User: What surface does the nanobody cover on this target, a bacterial thioredoxin-like fold domain-containing protein?

Target: MPRNPQFEGSVHAPEFPRDSVWLNTAKPISIRELEGKIVLLDFWTYCCINCLHVLPELKTLERKYREELVVLGVHSGKFTTEKETASIASAIDRYEIEHPVINDHDFQVWQSCGIRAWPSFTLNNPMGRIVGTHSGEGI

Starting nanobody: QVQLVESGGGLVQPRGSLRLSCAASGFTLYIKSISWYRQAPGKEREMVSTINLIGNKINYSDSVKGRFTISRDNAKNTVYLHMNSLKPEDTAVYYCNADYRGDSPWGQGTQVTVSS

Predicted structure:
Amino acid sequence: MPRNPQFEGSVHAPEFPRDSVWLNTAKPISIRELEGKIVLLDFWTYCCINCLHVLPELKTLERKYREELVVLGVHSGKFTTEKETASIASAIDRYEIEHPVINDHDFQVWQSCGIRAWPSFTLNNPMGRIVGTHSGEGI
Amino acid sequence: QVQLVESGGGLVQPRGSLRLSCAASGFTLYIKSISWYRQAPGKEREMVSTINLIGNKINYSDSVKGRFTISRDNAKNTVYLHMNSLKPEDTAVYYCNADYRGDSPWGQGTQVTVSS
């Protein structure tokens, strides 16, 4: 298969902060353990209606590419109550989110990925390199 | 892509105890729950116990409540079934089953025999 330089990525994705709280997963997740998969980070907060409009599209992608794609939610809470792990857990249950979610209450993942708005997405290739970032609905 | 291997079965006296293990391997990120089932000769496979991903939703069949305890060791990707106060009617092949994104992979089973 011919290589496309656009899809090889230029920067390896940074690892998640070590002390992060994770939801919807048995253990904290590292970028390294996801090598071989395409990884989509979904930056959201549960009071963001545009972020919620993305969830059906993510479910469709997760079903279609279940062997190739891993979706991880990065919940970067806008309001103080949205930063509470229990509140995020309730939202995960309400919206039937099946992928893992990290509580990014202090915006460390947000900042390291250069995110400026909700919703936003980053895409990593199977080698763990960032190949794209997108802000707004529609993925 | 997920494989389950049971172990810990054996022959035990009535009122004895055993611990079964269900080790998961492969890409285990998407396992939602692990369940134990059992099947005695000539009978249909029946649910024994279920534990969800984080270990806070646990169910037991009525026939084992108070005698069996299910637990999860996430670091080892292993689920345990602690069986106490065993009875001859607990004799069966015990299987673990995972809820894995709509798939339901099974292990090969481990024999438990409770002698009189």

Advisor: The site includes a target loop carrying N24, T25, A26 and K27, hydrophobic side chains at target I29, L34, V70 and P100, and a charged helical stretch with target E62, R66 and E67. All structures here, and every gain, loss or lack of change, are computed rather than measured. Numbering is sequential along each chain, and residues belong to the nanobody unless I assign them to the target.

User: What does G55→N in CDR2 do?

Advisor: The modelled interaction gets much stronger, and this design becomes the parent for further mutations. The starting nanobody has no reliable placement on the target, whereas this one settles into position. N55 makes no consistent contact, so the contacts do not explain the gain. Replacing a flexible glycine may steady the loop.

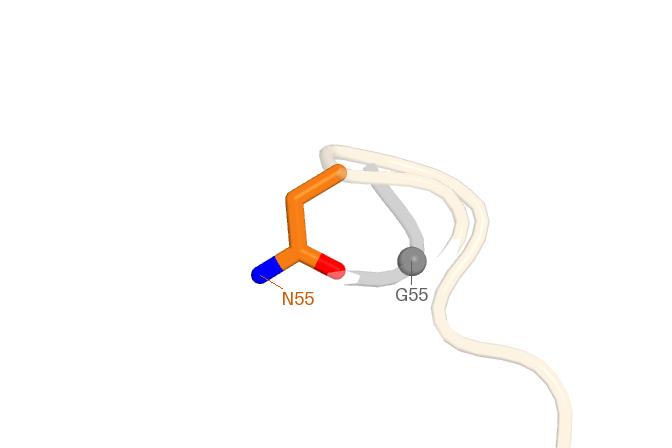
G55→N has no target residue near enough to draw; close-ups show old side chains in gray, new ones in orange and target residues in blue. In every panel, a dashed line is a polar contact in that particular model; some don't hold up in repeat predictions, and the text doesn't count them.

User: And N55→G/K57→R, both in CDR2?

Advisor: The predicted interaction is much weaker, so the parent stays. Neither N55 nor K57 steadily touches the target, yet the placement becomes uncertain. That fits the earlier behavior of G55, though K57→R may contribute.

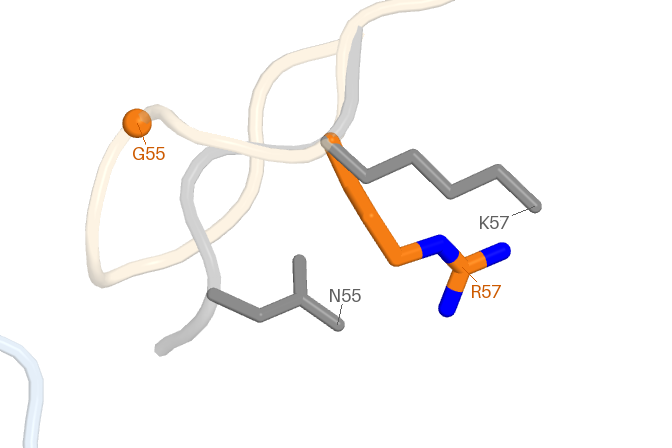
N55→G/K57→R is overlaid on the parent's pose, with no target residue in drawing range.

User: What about L29→F/R101→G, in CDR1 and CDR3?

Advisor: The pair weakens the modelled interaction and is dropped. L29 rests against target I29, while the larger F29 also reaches target E33, L34 and V70. However, R101's packing and hydrogen bonds with target R66 disappear, as does D103's salt bridge to that residue, and G101 only grazes target E98. F27 also trades target L34 for R66, so the cost is hard to assign to either mutation.

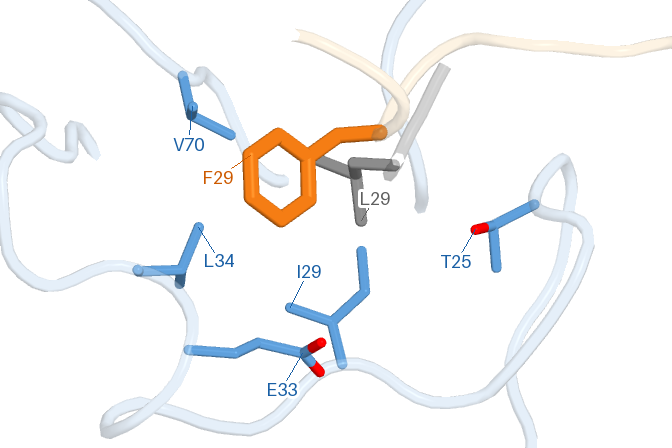
L29→F is shown with target T25, I29, E33, L34 and V70.

User: What does L29→F do alone?

Advisor: Predicted strength is about the same, and the parent keeps L29. F29 touches more of the target and forms backbone hydrogen bonds with target T25 and A26, but F27 loses target L34 and V70. The gains and losses plausibly cancel.

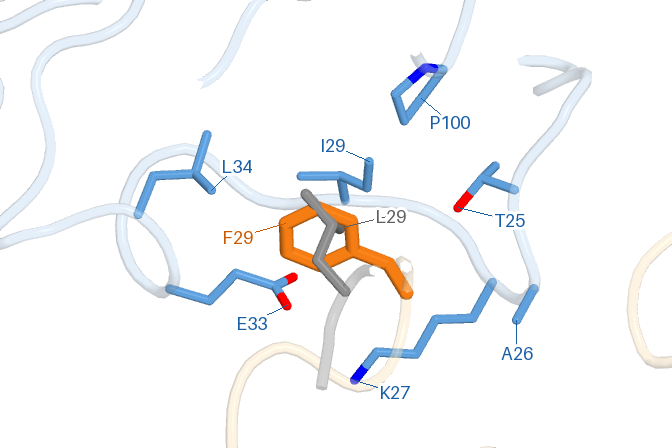
L29→F appears among target T25, A26, K27, I29, E33, L34 and P100.

User: How does S33→T in CDR1 fare?

Advisor: It leaves the modelled interaction essentially unchanged and is not kept. Neither side chain has a lasting target contact, and a new hydrogen bond from K32 to target N24 brings no evident benefit.

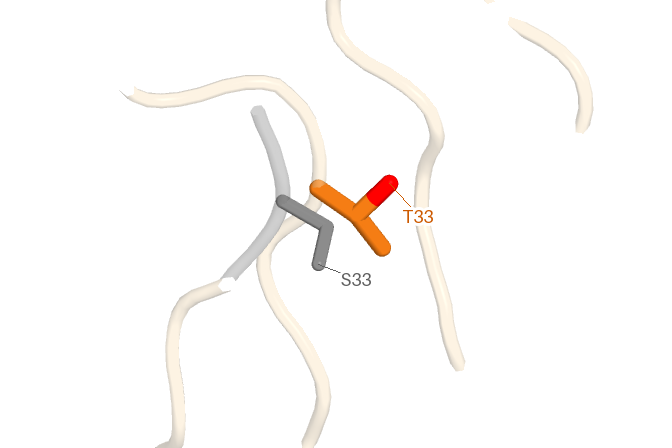
S33→T is shown with no target residue close enough to draw.

User: What happens with L29→Y/I54→S, spanning CDR1 and CDR2?

Advisor: The computed interaction gets much weaker, and the parent stands. L29 lies against target I29, and I54 against target N24 and T25, but the new design cannot be placed reliably. Tyrosine may bring a hydroxyl into hydrophobic surroundings, or serine may offer too little surface.

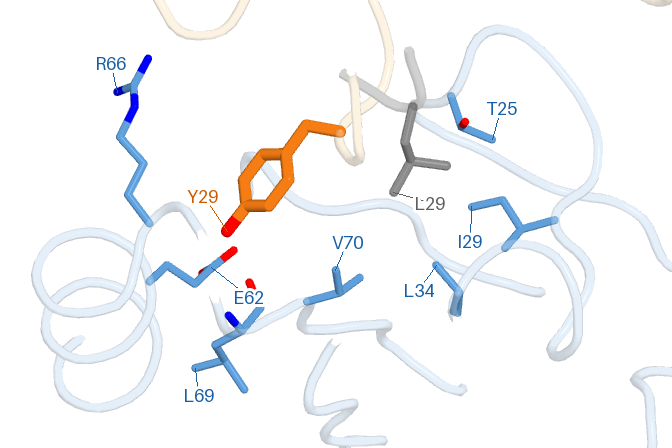
L29→Y is overlaid on the parent's pose near target I29, L34, E62, R66 and V70.

User: And R101→Q?

Advisor: Glutamine makes the predicted interaction much weaker, so R101 stays. Q101 keeps a hydrogen bond from its own backbone to target R66, but loses the packing and the bond to that residue's backbone. Arginine's reach and flat, hydrogen-donating tip apparently outweigh the repulsion between two positive charges.

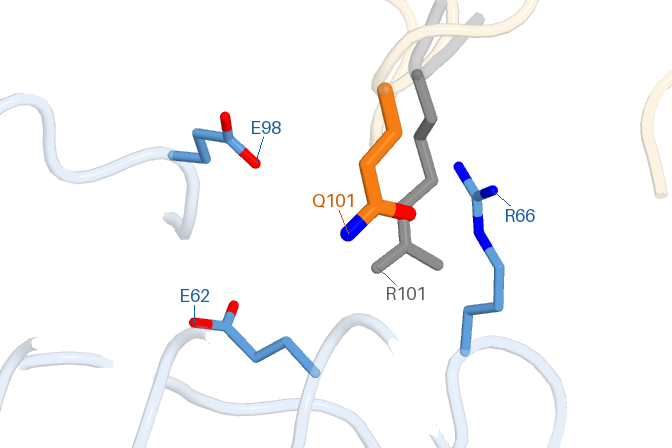
R101→Q is shown beside target E62, R66 and E98.

User: What does F27→Y in CDR1 change?

Advisor: The modelled interaction weakens, and F27 is retained. Phenylalanine sits against target L34, K37 and V70, while tyrosine loses target L34. Its polar hydroxyl may suit this largely hydrophobic spot less well, despite new contacts from L29 and N74.

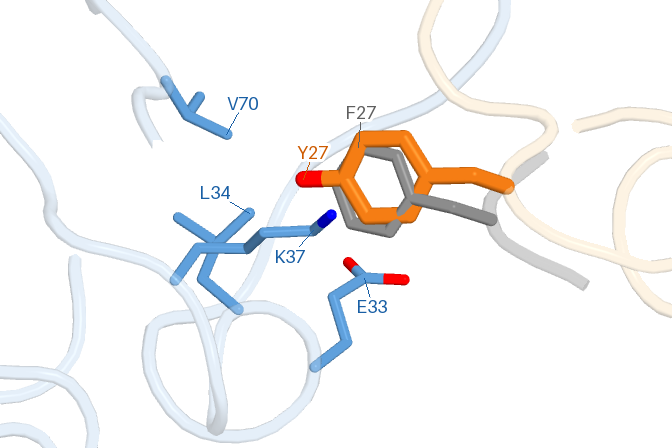
F27→Y appears with target E33, L34, K37 and V70.

User: What about I54→Y?

Advisor: The modelled interaction gets stronger, making this the new parent. I54 covers target N24 and T25, and Y54 extends that contact to target A26. A broad ring probably lies along this loop better than a branched side chain.

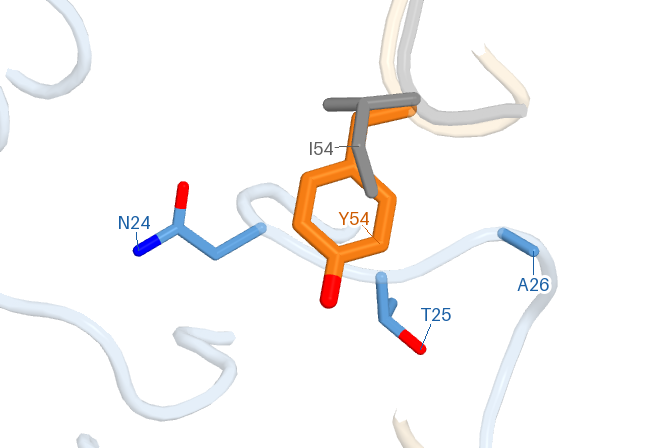
I54→Y is shown against target N24, T25 and A26.

User: And L53→I/Y54→T in CDR2?

Advisor: Predicted strength falls sharply, so neither mutation carries forward. I53 still touches target A26, as L53 does, but T54 reaches only target N24. Framework contacts vanish too: R72 with target A26, and N74 and N77 with target K27. Losing the ring is a plausible cause, though the two mutations are not separated.

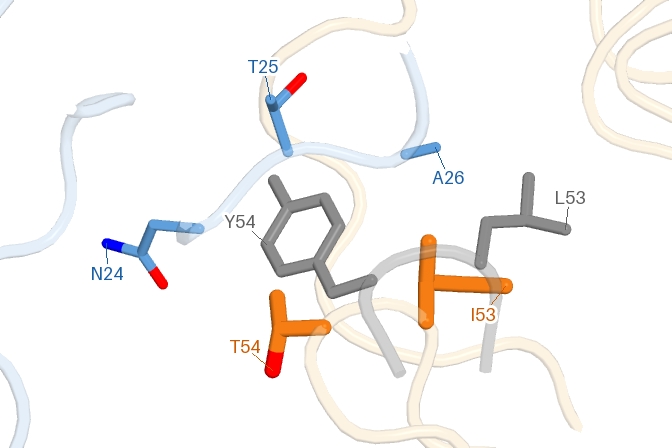
L53→I/Y54→T appears beside target N24, T25 and A26.

User: How about L53→Y/R101→Y?

Advisor: This design has a much weaker computed interaction and is set aside. In the parent, L53 meets target A26 and R101 engages target R66, but with both tyrosines no dependable arrangement emerges. Crowding at 53 or loss of the arginine's contacts could be responsible.

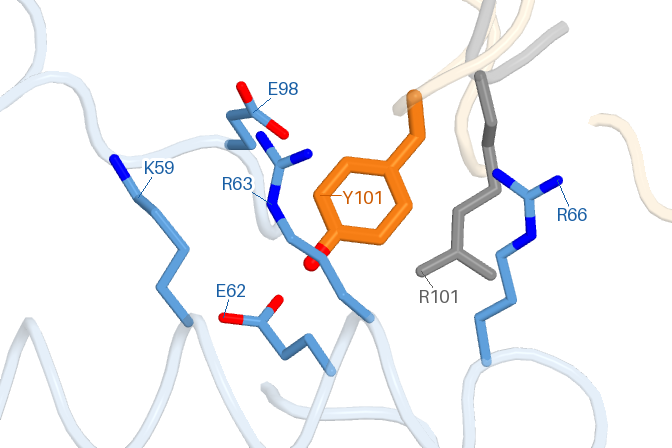
R101→Y is shown with target K59, E62, R63, R66 and E98.

User: What follows from F27→K/Y54→V?

Advisor: The modelled interaction becomes far weaker, leaving the parent in place. The rings that meet target L34, K37 and V70 and target N24 through A26 are both gone, and the nanobody's position is uncertain. Lysine would put a positive charge near target K37, and valine may cover too little of the loop.

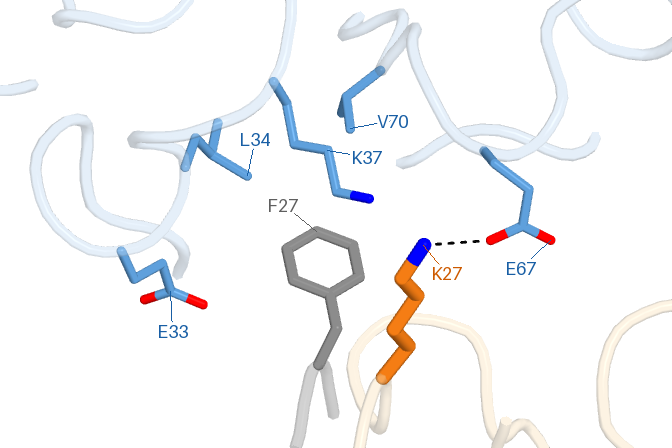
F27→K appears near target E33, L34, K37, E67 and V70.

User: What does I31→R in CDR1 do?

Advisor: It greatly weakens the predicted interaction and is discarded. I31 only brushes target A26, so direct contact hardly explains why the arginine design lacks a clear placement. Isoleucine may support CDR1's shape.

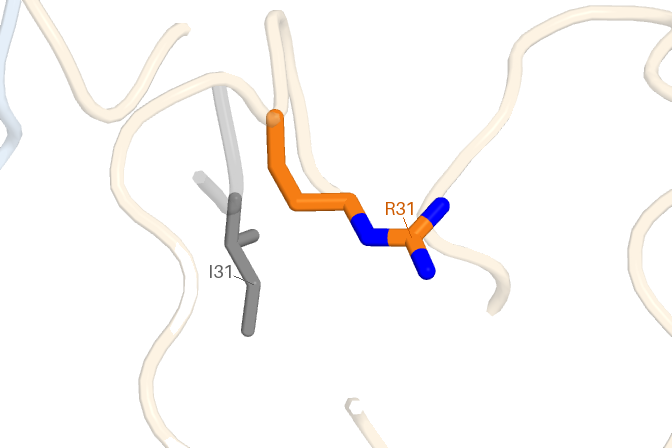
I31→R is overlaid on the parent's pose, with no target residue near enough to show.

User: And R101→S?

Advisor: The modelled interaction is much weaker, and the parent keeps arginine. Serine offers target R66 only a backbone hydrogen bond, without R101's packing, and N74 loses target K27. As with glutamine, polarity alone seems insufficient.

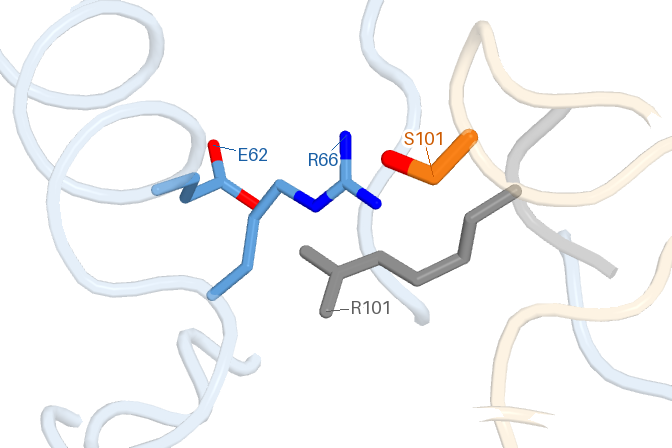
R101→S is shown beside target E62 and R66.

User: What about F27→Y/R101→D?

Advisor: Together they make the computed interaction far weaker, and both are dropped. The design has no trustworthy placement in which to trace contacts. F27→Y is already unfavorable alone, and aspartate, although opposite in charge to target R66, may be too short to replace arginine's contacts there.

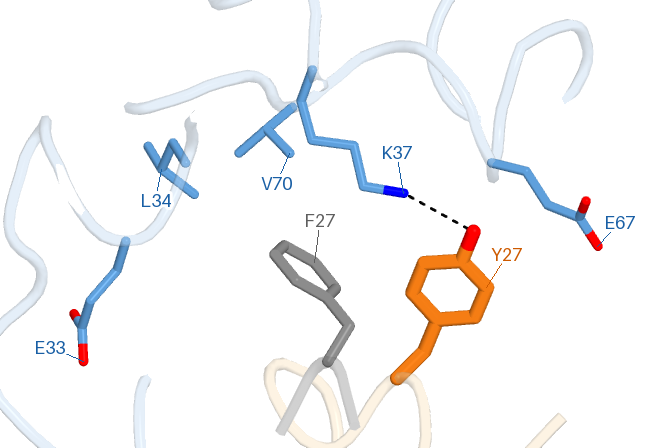
F27→Y appears with target E33, L34, K37, E67 and V70.

User: How does T28→Y/L29→F in CDR1 fare?

Advisor: The modelled interaction strengthens, and this design becomes the parent. T28 has no stable contact, whereas Y28 lies against target A26 and K27. F29 keeps target I29, adds target E33, L34 and P100, and makes backbone hydrogen bonds with target T25 and A26. F27 loses target V70 but holds target L34. Since L29→F alone is neutral in an earlier parent, the gain may come from Y28 or from the combination.

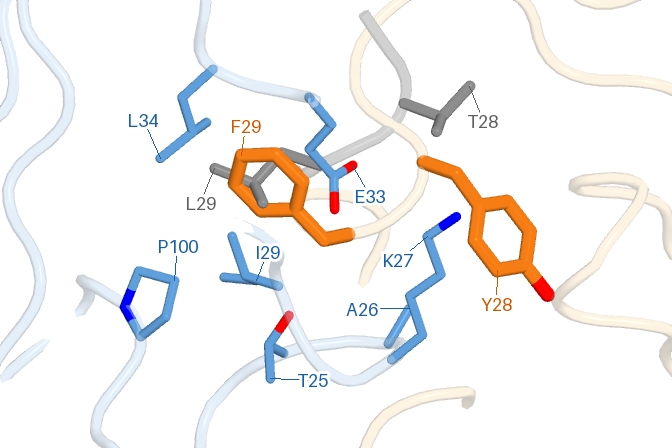
T28→Y/L29→F is shown among target T25, A26, K27, I29, E33, L34 and P100.

User: And I31→N?

Advisor: The predicted interaction gets much weaker, so I31 stays. Its light touch on target A26 gives way to an unresolved placement. With both arginine and asparagine unfavorable, the loop may need a hydrophobic residue here, though the contacts do not establish that.

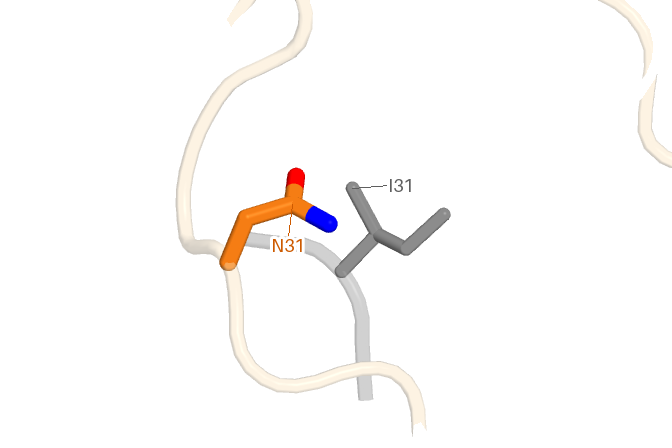
I31→N is overlaid on the parent's pose, with no target residue in drawing range.

User: Which design is best overall?

Advisor: The one carrying T28→Y/L29→F/I54→Y/G55→N, which has a confidently predicted interface and a much stronger modelled interaction than the start.

Its sequence: QVQLVESGGGLVQPRGSLRLSCAASGFYFYIKSISWYRQAPGKEREMVSTINLYNNKINYSDSVKGRFTISRDNAKNTVYLHMNSLKPEDTAVYYCNADYRGDSPWGQGTQVTVSS

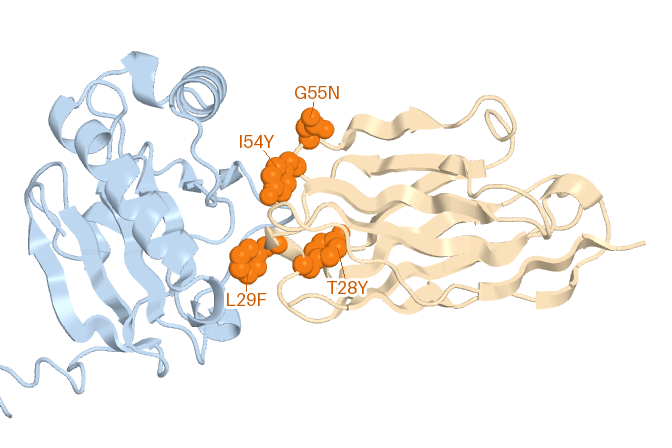
The whole final complex shows the target in pale blue and the nanobody in pale orange, with side chains that differ from the start as orange spheres.

User: What does this target want from a binder?

Advisor: The predictions favor aromatic rings, Y28 and Y54, along target N24 through K27, supported by L53 and framework R72, N74 and N77. Around target I29 and L34, they favor hydrophobic side chains: phenylalanine at 27, and phenylalanine or leucine at 29. At target R66, they favor R101 despite its like charge, alongside a salt bridge from D103. They also favor I31 and N55, which make little or no direct contact.

They argue against glycine at 55, charged or polar replacements at 31, tyrosine at 27 and shorter side chains at 101. Lysine at 27 and small residues at 54 also look worth avoiding, though that evidence comes only from paired mutations.